# Mutating a nanobody against a RelE/ParE family toxin

The starting design is a 119-residue nanobody (VHH) that sits against a largely helical surface of its target, a type II toxin-antitoxin system RelE/ParE family toxin from Eggerthellaceae.

Target sequence: MTGEEARPYQVLLTEGAKQTYKRIPSGKALNRIDRMLDVLDTVPDIGSVYRPLYEAATPPFELKVVYADRYGIYYRVLEEIGQVHVYYIEDQRRDPLNRFSC

Starting design: QLQLVESGGGLVQPGGSLRLSCEASGFIDDDSVLYWYRQAPGKQRELVAFILTPETIIYADSVKGRFTISRDNAKNTVYLQMNSLRPEDTAIYYCVTHRRERGILRFYWGKGTPVTVSS

In silico complex, binder last:
């Protein structure tokens, strides 16, 4: 079967997310992240609204999260322009207070 | 060439159960995403569930708690266990995967297996 059935979106990574991606040492983890980014390209509504355990870990705007390997992919869907903006790719073993900061 | 073949569909009464299977006849990476979609007559195709790993599974709200997706990588097979079936679950169910080839996301769909839930 061929053809496109899913709603097309353009997935864009922030510079911070790109830098985190480049530093991931595991090829297996990178493959799984890539596969999940492909999912967001088609069905971005699948993510859960991120609800941090601490106020200090609260991102500056509502984010959705999906997981690939031990990494969370934190993103926002801009429906009117058909874009998905990936703000953070974060190792879930990292201290939550160190996420979402430079 | 990758082909996906669904089976296990049929006619069932409301409240009944069916187990769908989808076997891939070609290489499927253990990291490939596998989906179940469905399409009822006169409606657009909709996502039912997908699986990347046993820890990364997502369901459509309409099927949560009733349907279970799983995969057996050794058999190149994905399953959909459908319980507590309702007439609104009547549809053709499709197994789907995709690959990014030369920058373009390509979809591979099975032929579909019909499921009818009649009152």
């Amino acid at each position: 079967m061929t053809g496109e059935e899913a709603r097309p979106y353009q997935v864009l990574l922030t510079e911070g997310a790109k830098q985190t991606y480049k530093r991931i040492p595991s090829g297996k983890a990178l493959n799984r992240i890539d596969r999940m980014l492909d999912v967001l390209d088609t069905v971005p509504d699948i993510g859960s609204v991120y609800r941090p355990l601490y106020e200090a870990a609260t991102p500056p705007f509502e984010l959705k999260v999906v997981y690939a390997d031990r990494y969370g992919i934190y993103y926002r869907v801009l429906e009117e322009i058909g874009q998905v903006h990936v703000y953070y790719i974060e190792d879930q073993r990292r201290d939550p207070l160190n996420r979402f900061s430079c | 060439q990758l082909q996906l073949v669904e089976s296990g569909g049929g006619l069932v009464q409301p409240g009944g159960s069916l187990r769908l299977s989808c076997e891939a006849s070609g290489f499927i990476d253990d990291d490939s995403v596998l989906y179940w979609y469905r399409q009822a007559p006169g409606k657009q195709r909709e996502l039912v569930a997908f699986i990347l790993t046993p820890e990364t599974i997502i369901y459509a709200d309409s099927v949560k708690g009733r349907f279970t997706i799983s995969r057996d990588n050794a058999k190149n097979t994905v399953y959909l266990q459908m319980n507590s079936l309702r007439p609104e679950d009547t549809a053709i169910y499709y197994c789907v995967t995709h690959r990014r080839e030369r920058g373009i996301l390509r979809f591979y769909w099975g032929k579909g297996t019909p499921v009818t839930v009649s009152s």

Numbering is sequential along each chain and follows no antibody scheme. In the binder's CDR1, D31 forms a salt bridge with target R32, and V33 rests on target R35 and V39. In CDR2, F50 and I58 together cover the hydrophobic target residues M36, V39 and I46, while L52 and T53 meet target R35 and R32, respectively. CDR3 engages target D38, D41 and T42, and framework W109 touches target M1.

All structures and binding effects are computational predictions, not measurements. Each round mutates the best design so far, called the parent.

## Round 1: D31F

D31F replaces the aspartate paired with target R32 by an aromatic ring. Predicted binding is weaker, and the parent stays. The mutant cannot be placed reliably on the target, so the loss of charge pairing is only a plausible cause.

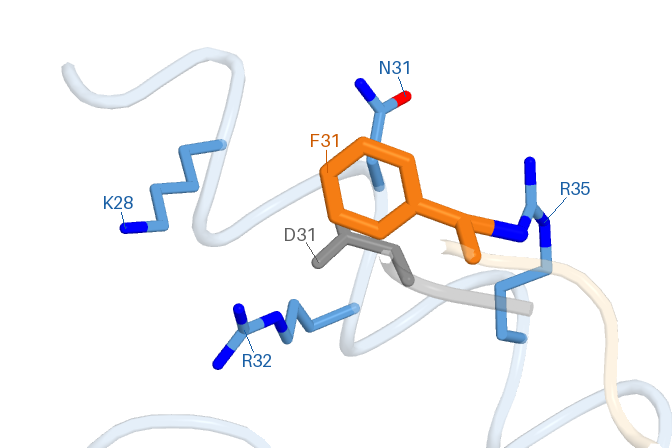
D31F near target K28, N31, R32 and R35, with the old side chain gray, the new one orange and target residues blue. Here and below, any dashes link polar atoms that lie close in one sampled model; the text goes by what most predictions agree on, which may be fewer bonds.

## Round 2: T53S

T53S removes a methyl group from the CDR2 threonine lying against target R32. Predicted affinity is much higher, and the mutant becomes the parent.

S53 keeps that contact and adds a hydrogen bond to target D69. Binder T56 now bonds to the D69 backbone and binder L52 reaches target M36, although binder E55 ends up near the like-charged D69. The smaller side chain probably lets the loop settle into a better hydrogen-bonding position.

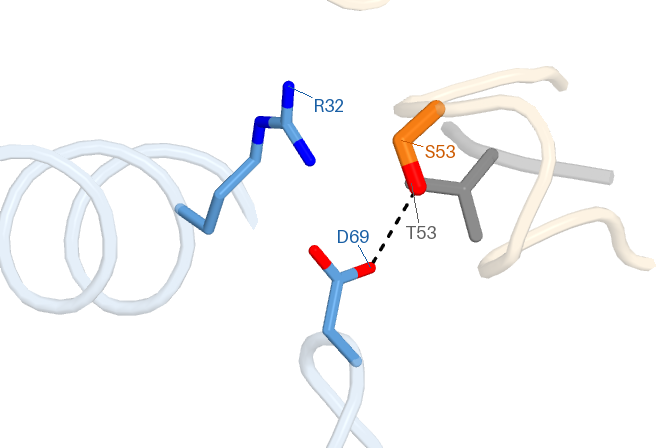
T53S with target R32 and D69.

## Round 3: L34M+S53T+E55L

These mutations alter L34, which has no stable target contact, S53, which meets target R32 and D69, and E55, also near D69. Predicted binding is essentially unchanged, and none is kept.

T53 touches both target residues and hydrogen-bonds to D69, L55 rests on D69, and M34 forms no lasting contact. Threonine can therefore make the bond in this setting, though the individual effects cannot be separated.

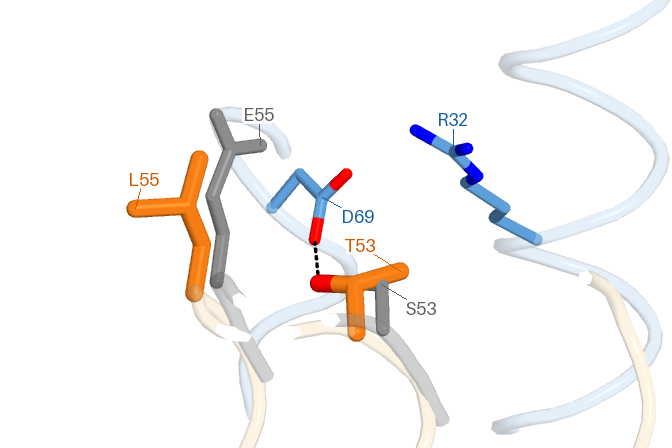
S53T and E55L with target R32 and D69.

## Round 4: E55L+I104T+F107H

In the parent, E55 lies near target D69, while in CDR3 I104 has no regular partner and F107 leans on target T42. The triple mutant outperforms the parent in silico and replaces it.

L55 lies against D69, H107 stays on T42, and T104 remains unengaged. Relief of repulsion between two carboxylates may help, as may a polar ring beside the T42 hydroxyl. No mutation can be credited alone, and the earlier combination containing E55L brings no gain.

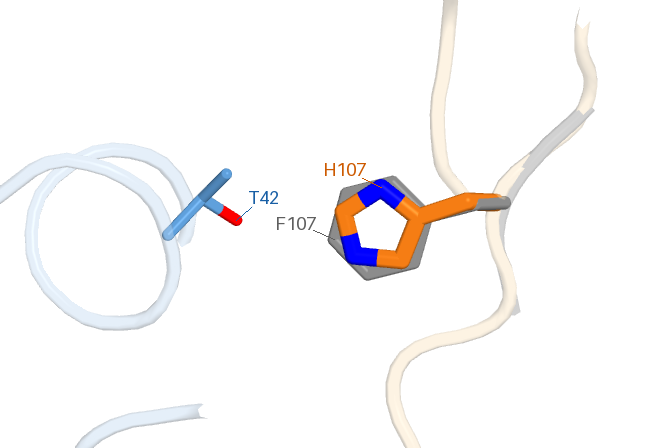
F107H with target T42.

## Round 5: R102G

R102G strips the side chain from a CDR3 arginine with no persistent target contact. Predicted affinity holds level, and the parent is retained. Glycine makes no stable contact either, suggesting that this side chain contributes little.

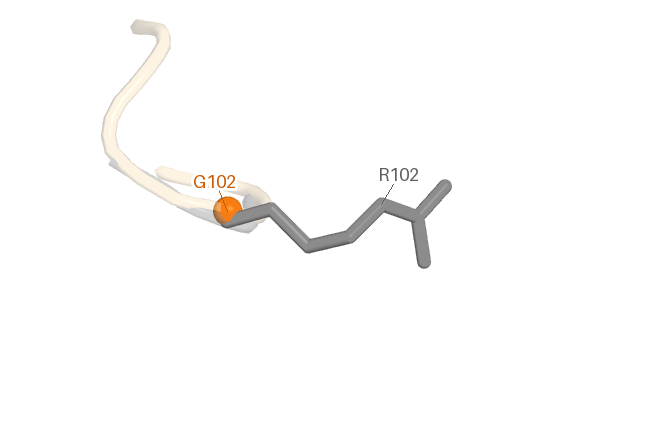
R102G, with no target residue close enough to draw.

## Round 6: S53Y

Tyrosine replaces the serine that touches target R32 and bonds to target D69. The mutant underperforms badly in silico and is dropped.

Y53 only grazes R32, and both it and binder T56 lack the parent's hydrogen bonds to D69. T56 bonds to the backbone of target Y67 instead. The ring is probably too large for the loop to stay seated.

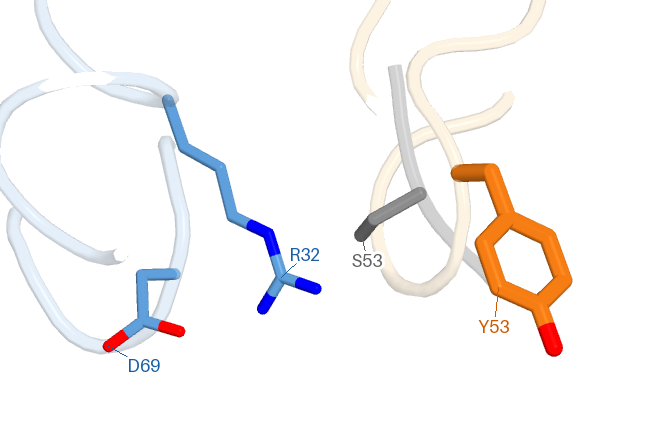
S53Y with target R32 and D69.

## Round 7: L34F

L34F enlarges a CDR1 residue that has no consistent contact with the target. Predicted binding is stronger, making this the new parent.

F34 has no such contact either, but binder D31, L47 and L52 gain packing against target R32, I46 and A68, respectively, while binder V33 leaves target R35. The benefit appears indirect, perhaps from altered packing within the nanobody.

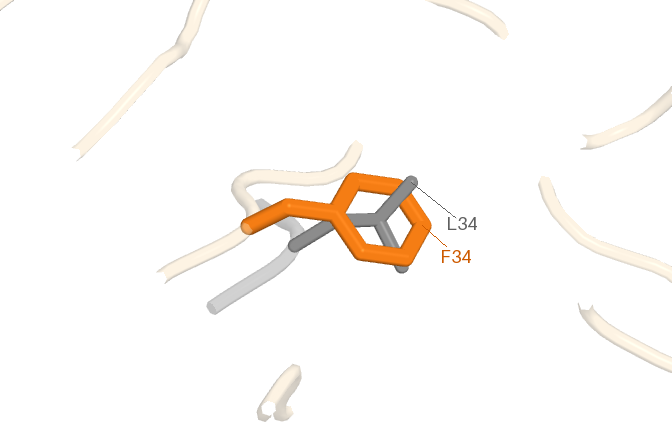
L34F, with no target residue close enough to draw.

## Round 8: L55I

L55I exchanges the leucine resting on target D69 for its isomer. The two designs are comparable in silico, so leucine stays. I55 also rests on D69, and the loss of a hydrogen bond between binder H107 and target T42 carries no evident net cost.

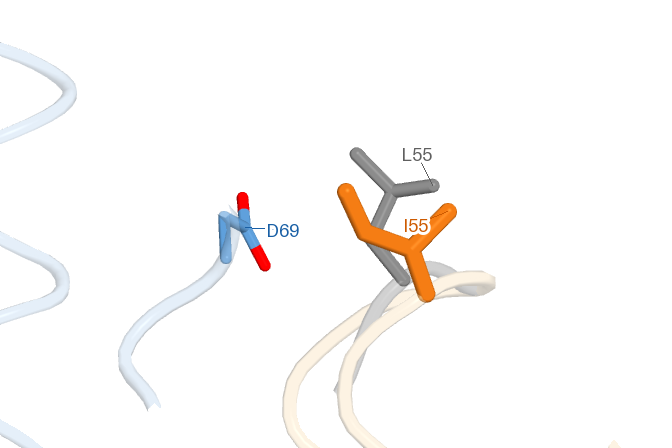
L55I with target D69.

## Round 9: L52Y

Tyrosine replaces the CDR2 leucine nestled among target R32, R35, M36 and A68. Predicted affinity is much lower, and the parent stands.

Y52 bonds to the R32 backbone but loses A68, and the binder shifts. Both S53 and L55 let go of target D69. The larger ring seems to gain its hydrogen bond at the expense of the loop's fit.

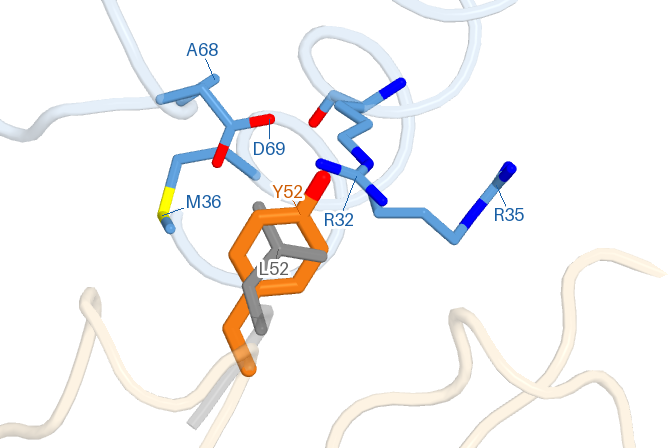
L52Y among target R32, R35, M36, A68 and D69.

## Round 10: S53A

S53A deletes the hydroxyl that bonds to target D69. With predicted binding far weaker, the mutation is discarded.

A53 touches target R32 but cannot make the bond. Binder D31 and L52 lose their packing on R32, and binder L47 leaves target I46. Small size alone is evidently insufficient, which points to the hydroxyl as the key feature.

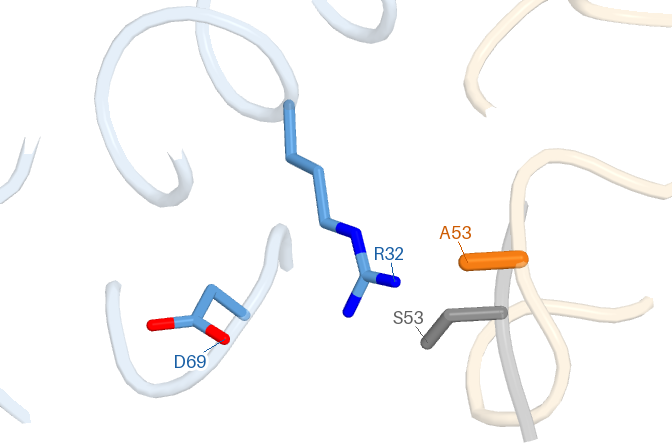
S53A with target R32 and D69.

## Round 11: L52D

L52D puts a carboxylate where leucine contacts target R32, R35, M36 and A68. It underperforms the parent by a wide margin in silico and is not kept.

No reliable binding arrangement emerges. Despite the nearby arginines, the site probably needs a nonpolar surface against M36 and A68, where burying a charge would be costly.

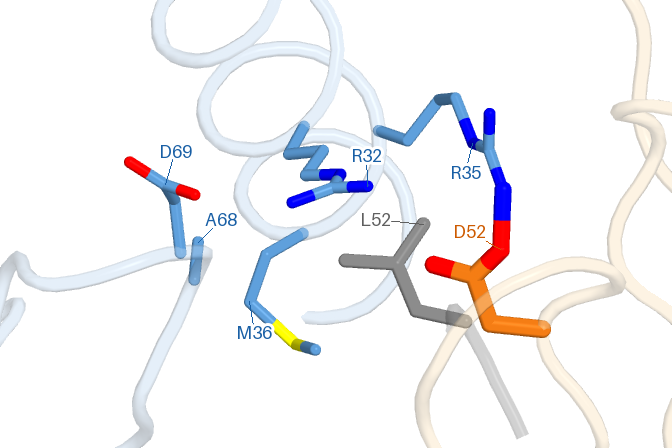
L52D among target R32, R35, M36, A68 and D69.

## Round 12: S53T

S53T, now on its own, adds a methyl group to the serine bonded to target D69. Predicted affinity is about the same, and serine is retained.

T53 keeps the bond and lies against target R32 and D69. Threonine lacks this bond in the starting design, so the gain in round 2 probably reflects forming it more than any need for serine itself.

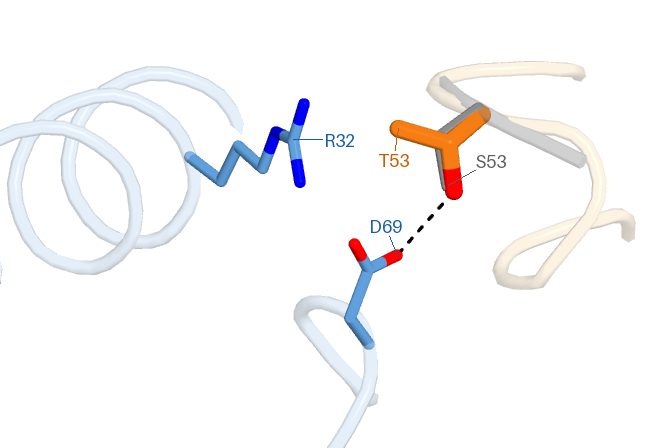
S53T with target R32 and D69.

## Round 13: S53D

Aspartate takes the place of the serine that hydrogen-bonds to target D69. Predicted binding is much weaker, leaving the parent in place.

D53 forms a salt bridge with target R32 but no bond to D69, and binder L52 loses target M36. A carboxylate cannot donate the hydrogen bond and may repel D69, and the new ion pair apparently cannot compensate.

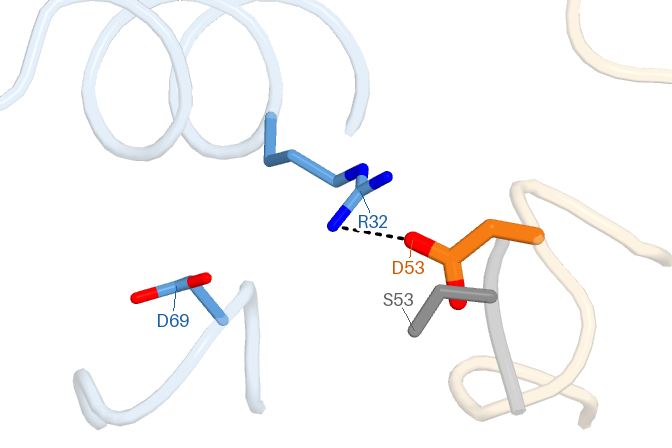
S53D with target R32 and D69.

## Round 14: S53I+L55F+L105I

This round changes S53 and L55, both on target D69, and L105, which lies across target D38 and D41. The combination has far lower predicted affinity and is set aside.

F55 and I105 keep their partners, but I53 merely brushes target R32. The hydrogen bonds from binder positions 53 and 56 to D69 disappear. S53I is the likeliest cause given the other results there, though it is not isolated.

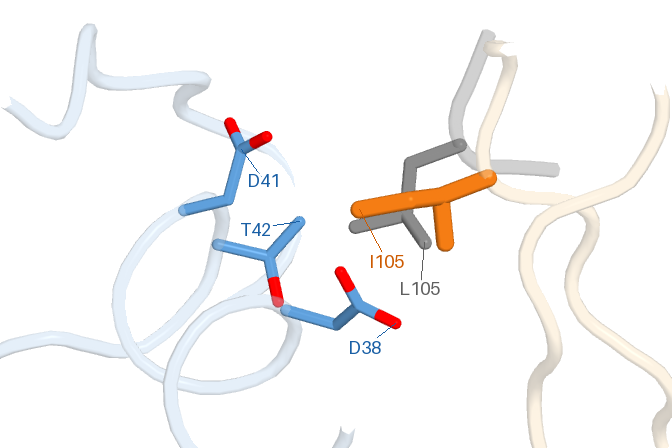
L105I with target D38, D41 and T42.

## Round 15: T56M

Methionine replaces the CDR2 threonine that touches target M36 and bonds to both the backbone and side chain of target D69. In silico the mutant greatly underperforms, and threonine stays.

M56 contacts target M36 and Y67 but makes neither bond, and binder L55 loses D69. Extra hydrophobic contact seems a poor substitute for this polar anchor.

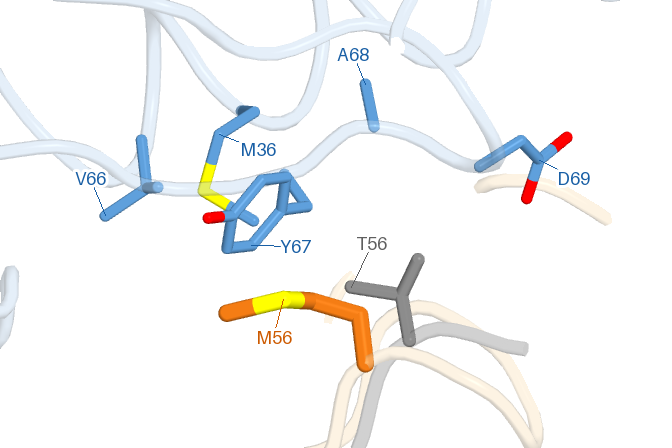
T56M with target M36, V66, Y67, A68 and D69.

## Round 16: V33Y

V33Y enlarges the CDR1 valine that sits on target V39. Predicted binding barely changes, and the mutation is not adopted.

Y33 reaches target R35 as well as V39, and binder D30 gains a salt bridge with target K28. Other contacts lapse, including binder L52 with target A68 and binder H98 with target D38, so gains and losses may cancel.

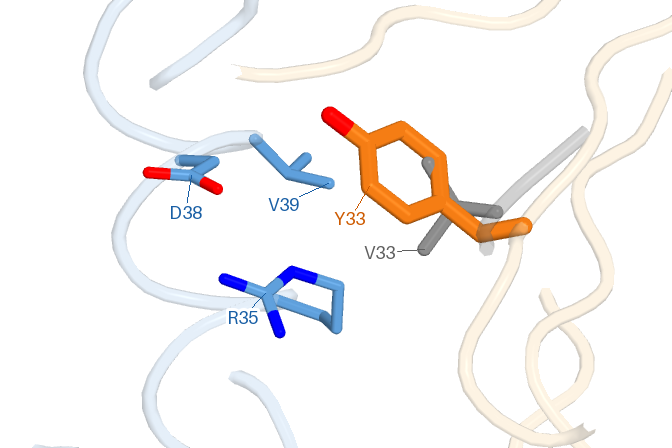
V33Y with target R35, D38 and V39.

## Round 17: Y35I

Isoleucine replaces binder Y35, which lightly contacts target V39, V43 and I46. Predicted affinity is lower, so tyrosine is kept.

I35 has no stable target contact, binder H98 leaves target D38, and binder R100 approaches the like-charged target R35. The tyrosine may help position its neighbors despite its own faint contacts.

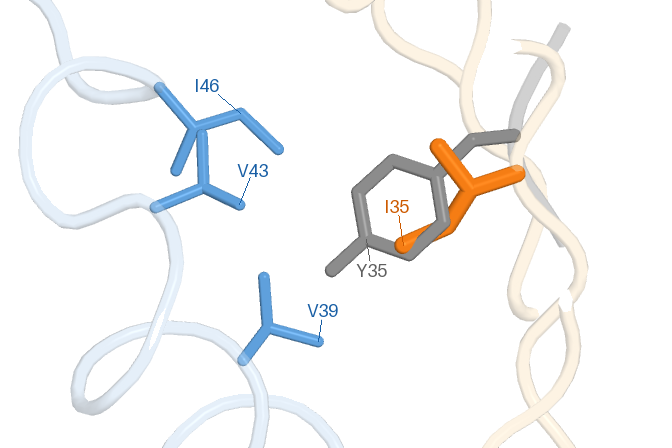
Y35I with target V39, V43 and I46.

## Round 18: Y35R

Y35R introduces a positive charge where the same tyrosine skims target V39, V43 and I46. Predicted binding is far weaker, and the parent remains.

The arginine makes only glancing contact with V43. A charge probably suits this hydrophobic patch poorly, even with a new salt bridge between binder D29 and target R35.

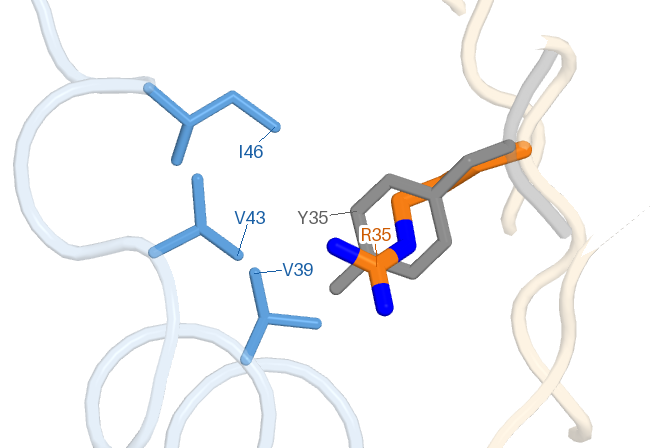
Y35R with target V39, V43 and I46.

## Round 19: D31I

D31I substitutes a branched hydrocarbon for the aspartate that lies against target R32 and pairs with its charge. The result is much lower predicted affinity, and the mutation is rejected.

I31 contacts target N31 and R32 without a salt bridge, and binder H98 loses target V39. Together with D31F, this suggests that packing cannot replace the charge.

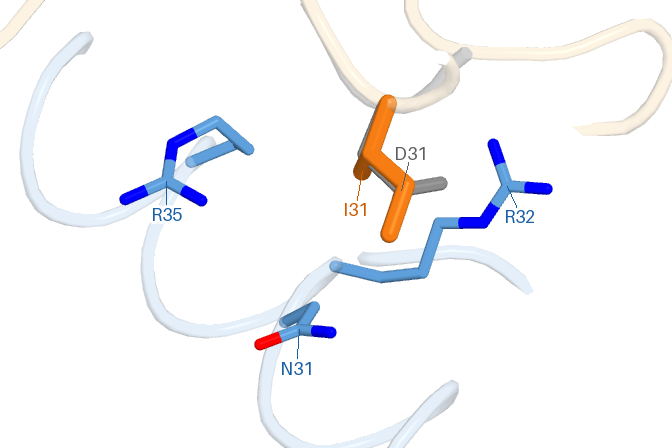
D31I with target N31, R32 and R35.

## L34F+T53S+E55L+I104T+F107H

The best design is the parent established in round 7, which also carries the mutations from rounds 2 and 4. Its interface is modelled with confidence, and its predicted binding is far stronger than that of the starting design.

Final sequence: QLQLVESGGGLVQPGGSLRLSCEASGFIDDDSVFYWYRQAPGKQRELVAFILSPLTIIYADSVKGRFTISRDNAKNTVYLQMNSLRPEDTAIYYCVTHRRERGTLRHYWGKGTPVTVSS

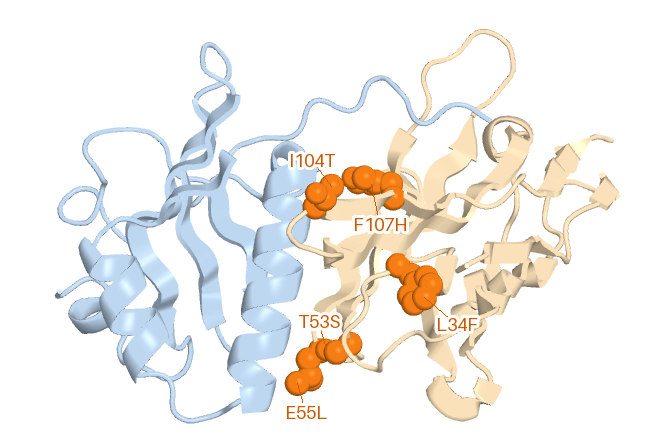
The final complex, with the target pale blue, the binder pale orange and side chains that differ from the start as orange spheres.

The predictions favor a CDR2 loop anchored to target D69 by small hydroxyl side chains: serine at binder position 53, or threonine where it makes the same bond, and threonine at 56. They also favor leucine at 52, fitted among target R32, R35, M36 and A68, and aspartate at 31 opposite target R32. Aromatic residues are preferred at binder positions 34 and 35, probably as indirect support.

Binder L47, F50 and I58 cover the target's hydrophobic patch, and binder R100 pairs with target D38 and D41, though none of these is tested by mutation. Binder position 55 accepts leucine or isoleucine, 33 tolerates tyrosine, and 102 tolerates glycine.

The predictions disfavor losing the hydroxyl at binder position 53 or 56, placing a bulky ring or an acid at 52 or 53, making 31 hydrophobic, and putting arginine at 35. In these models, new contacts elsewhere do not make up for broken hydrogen bonds to target D69.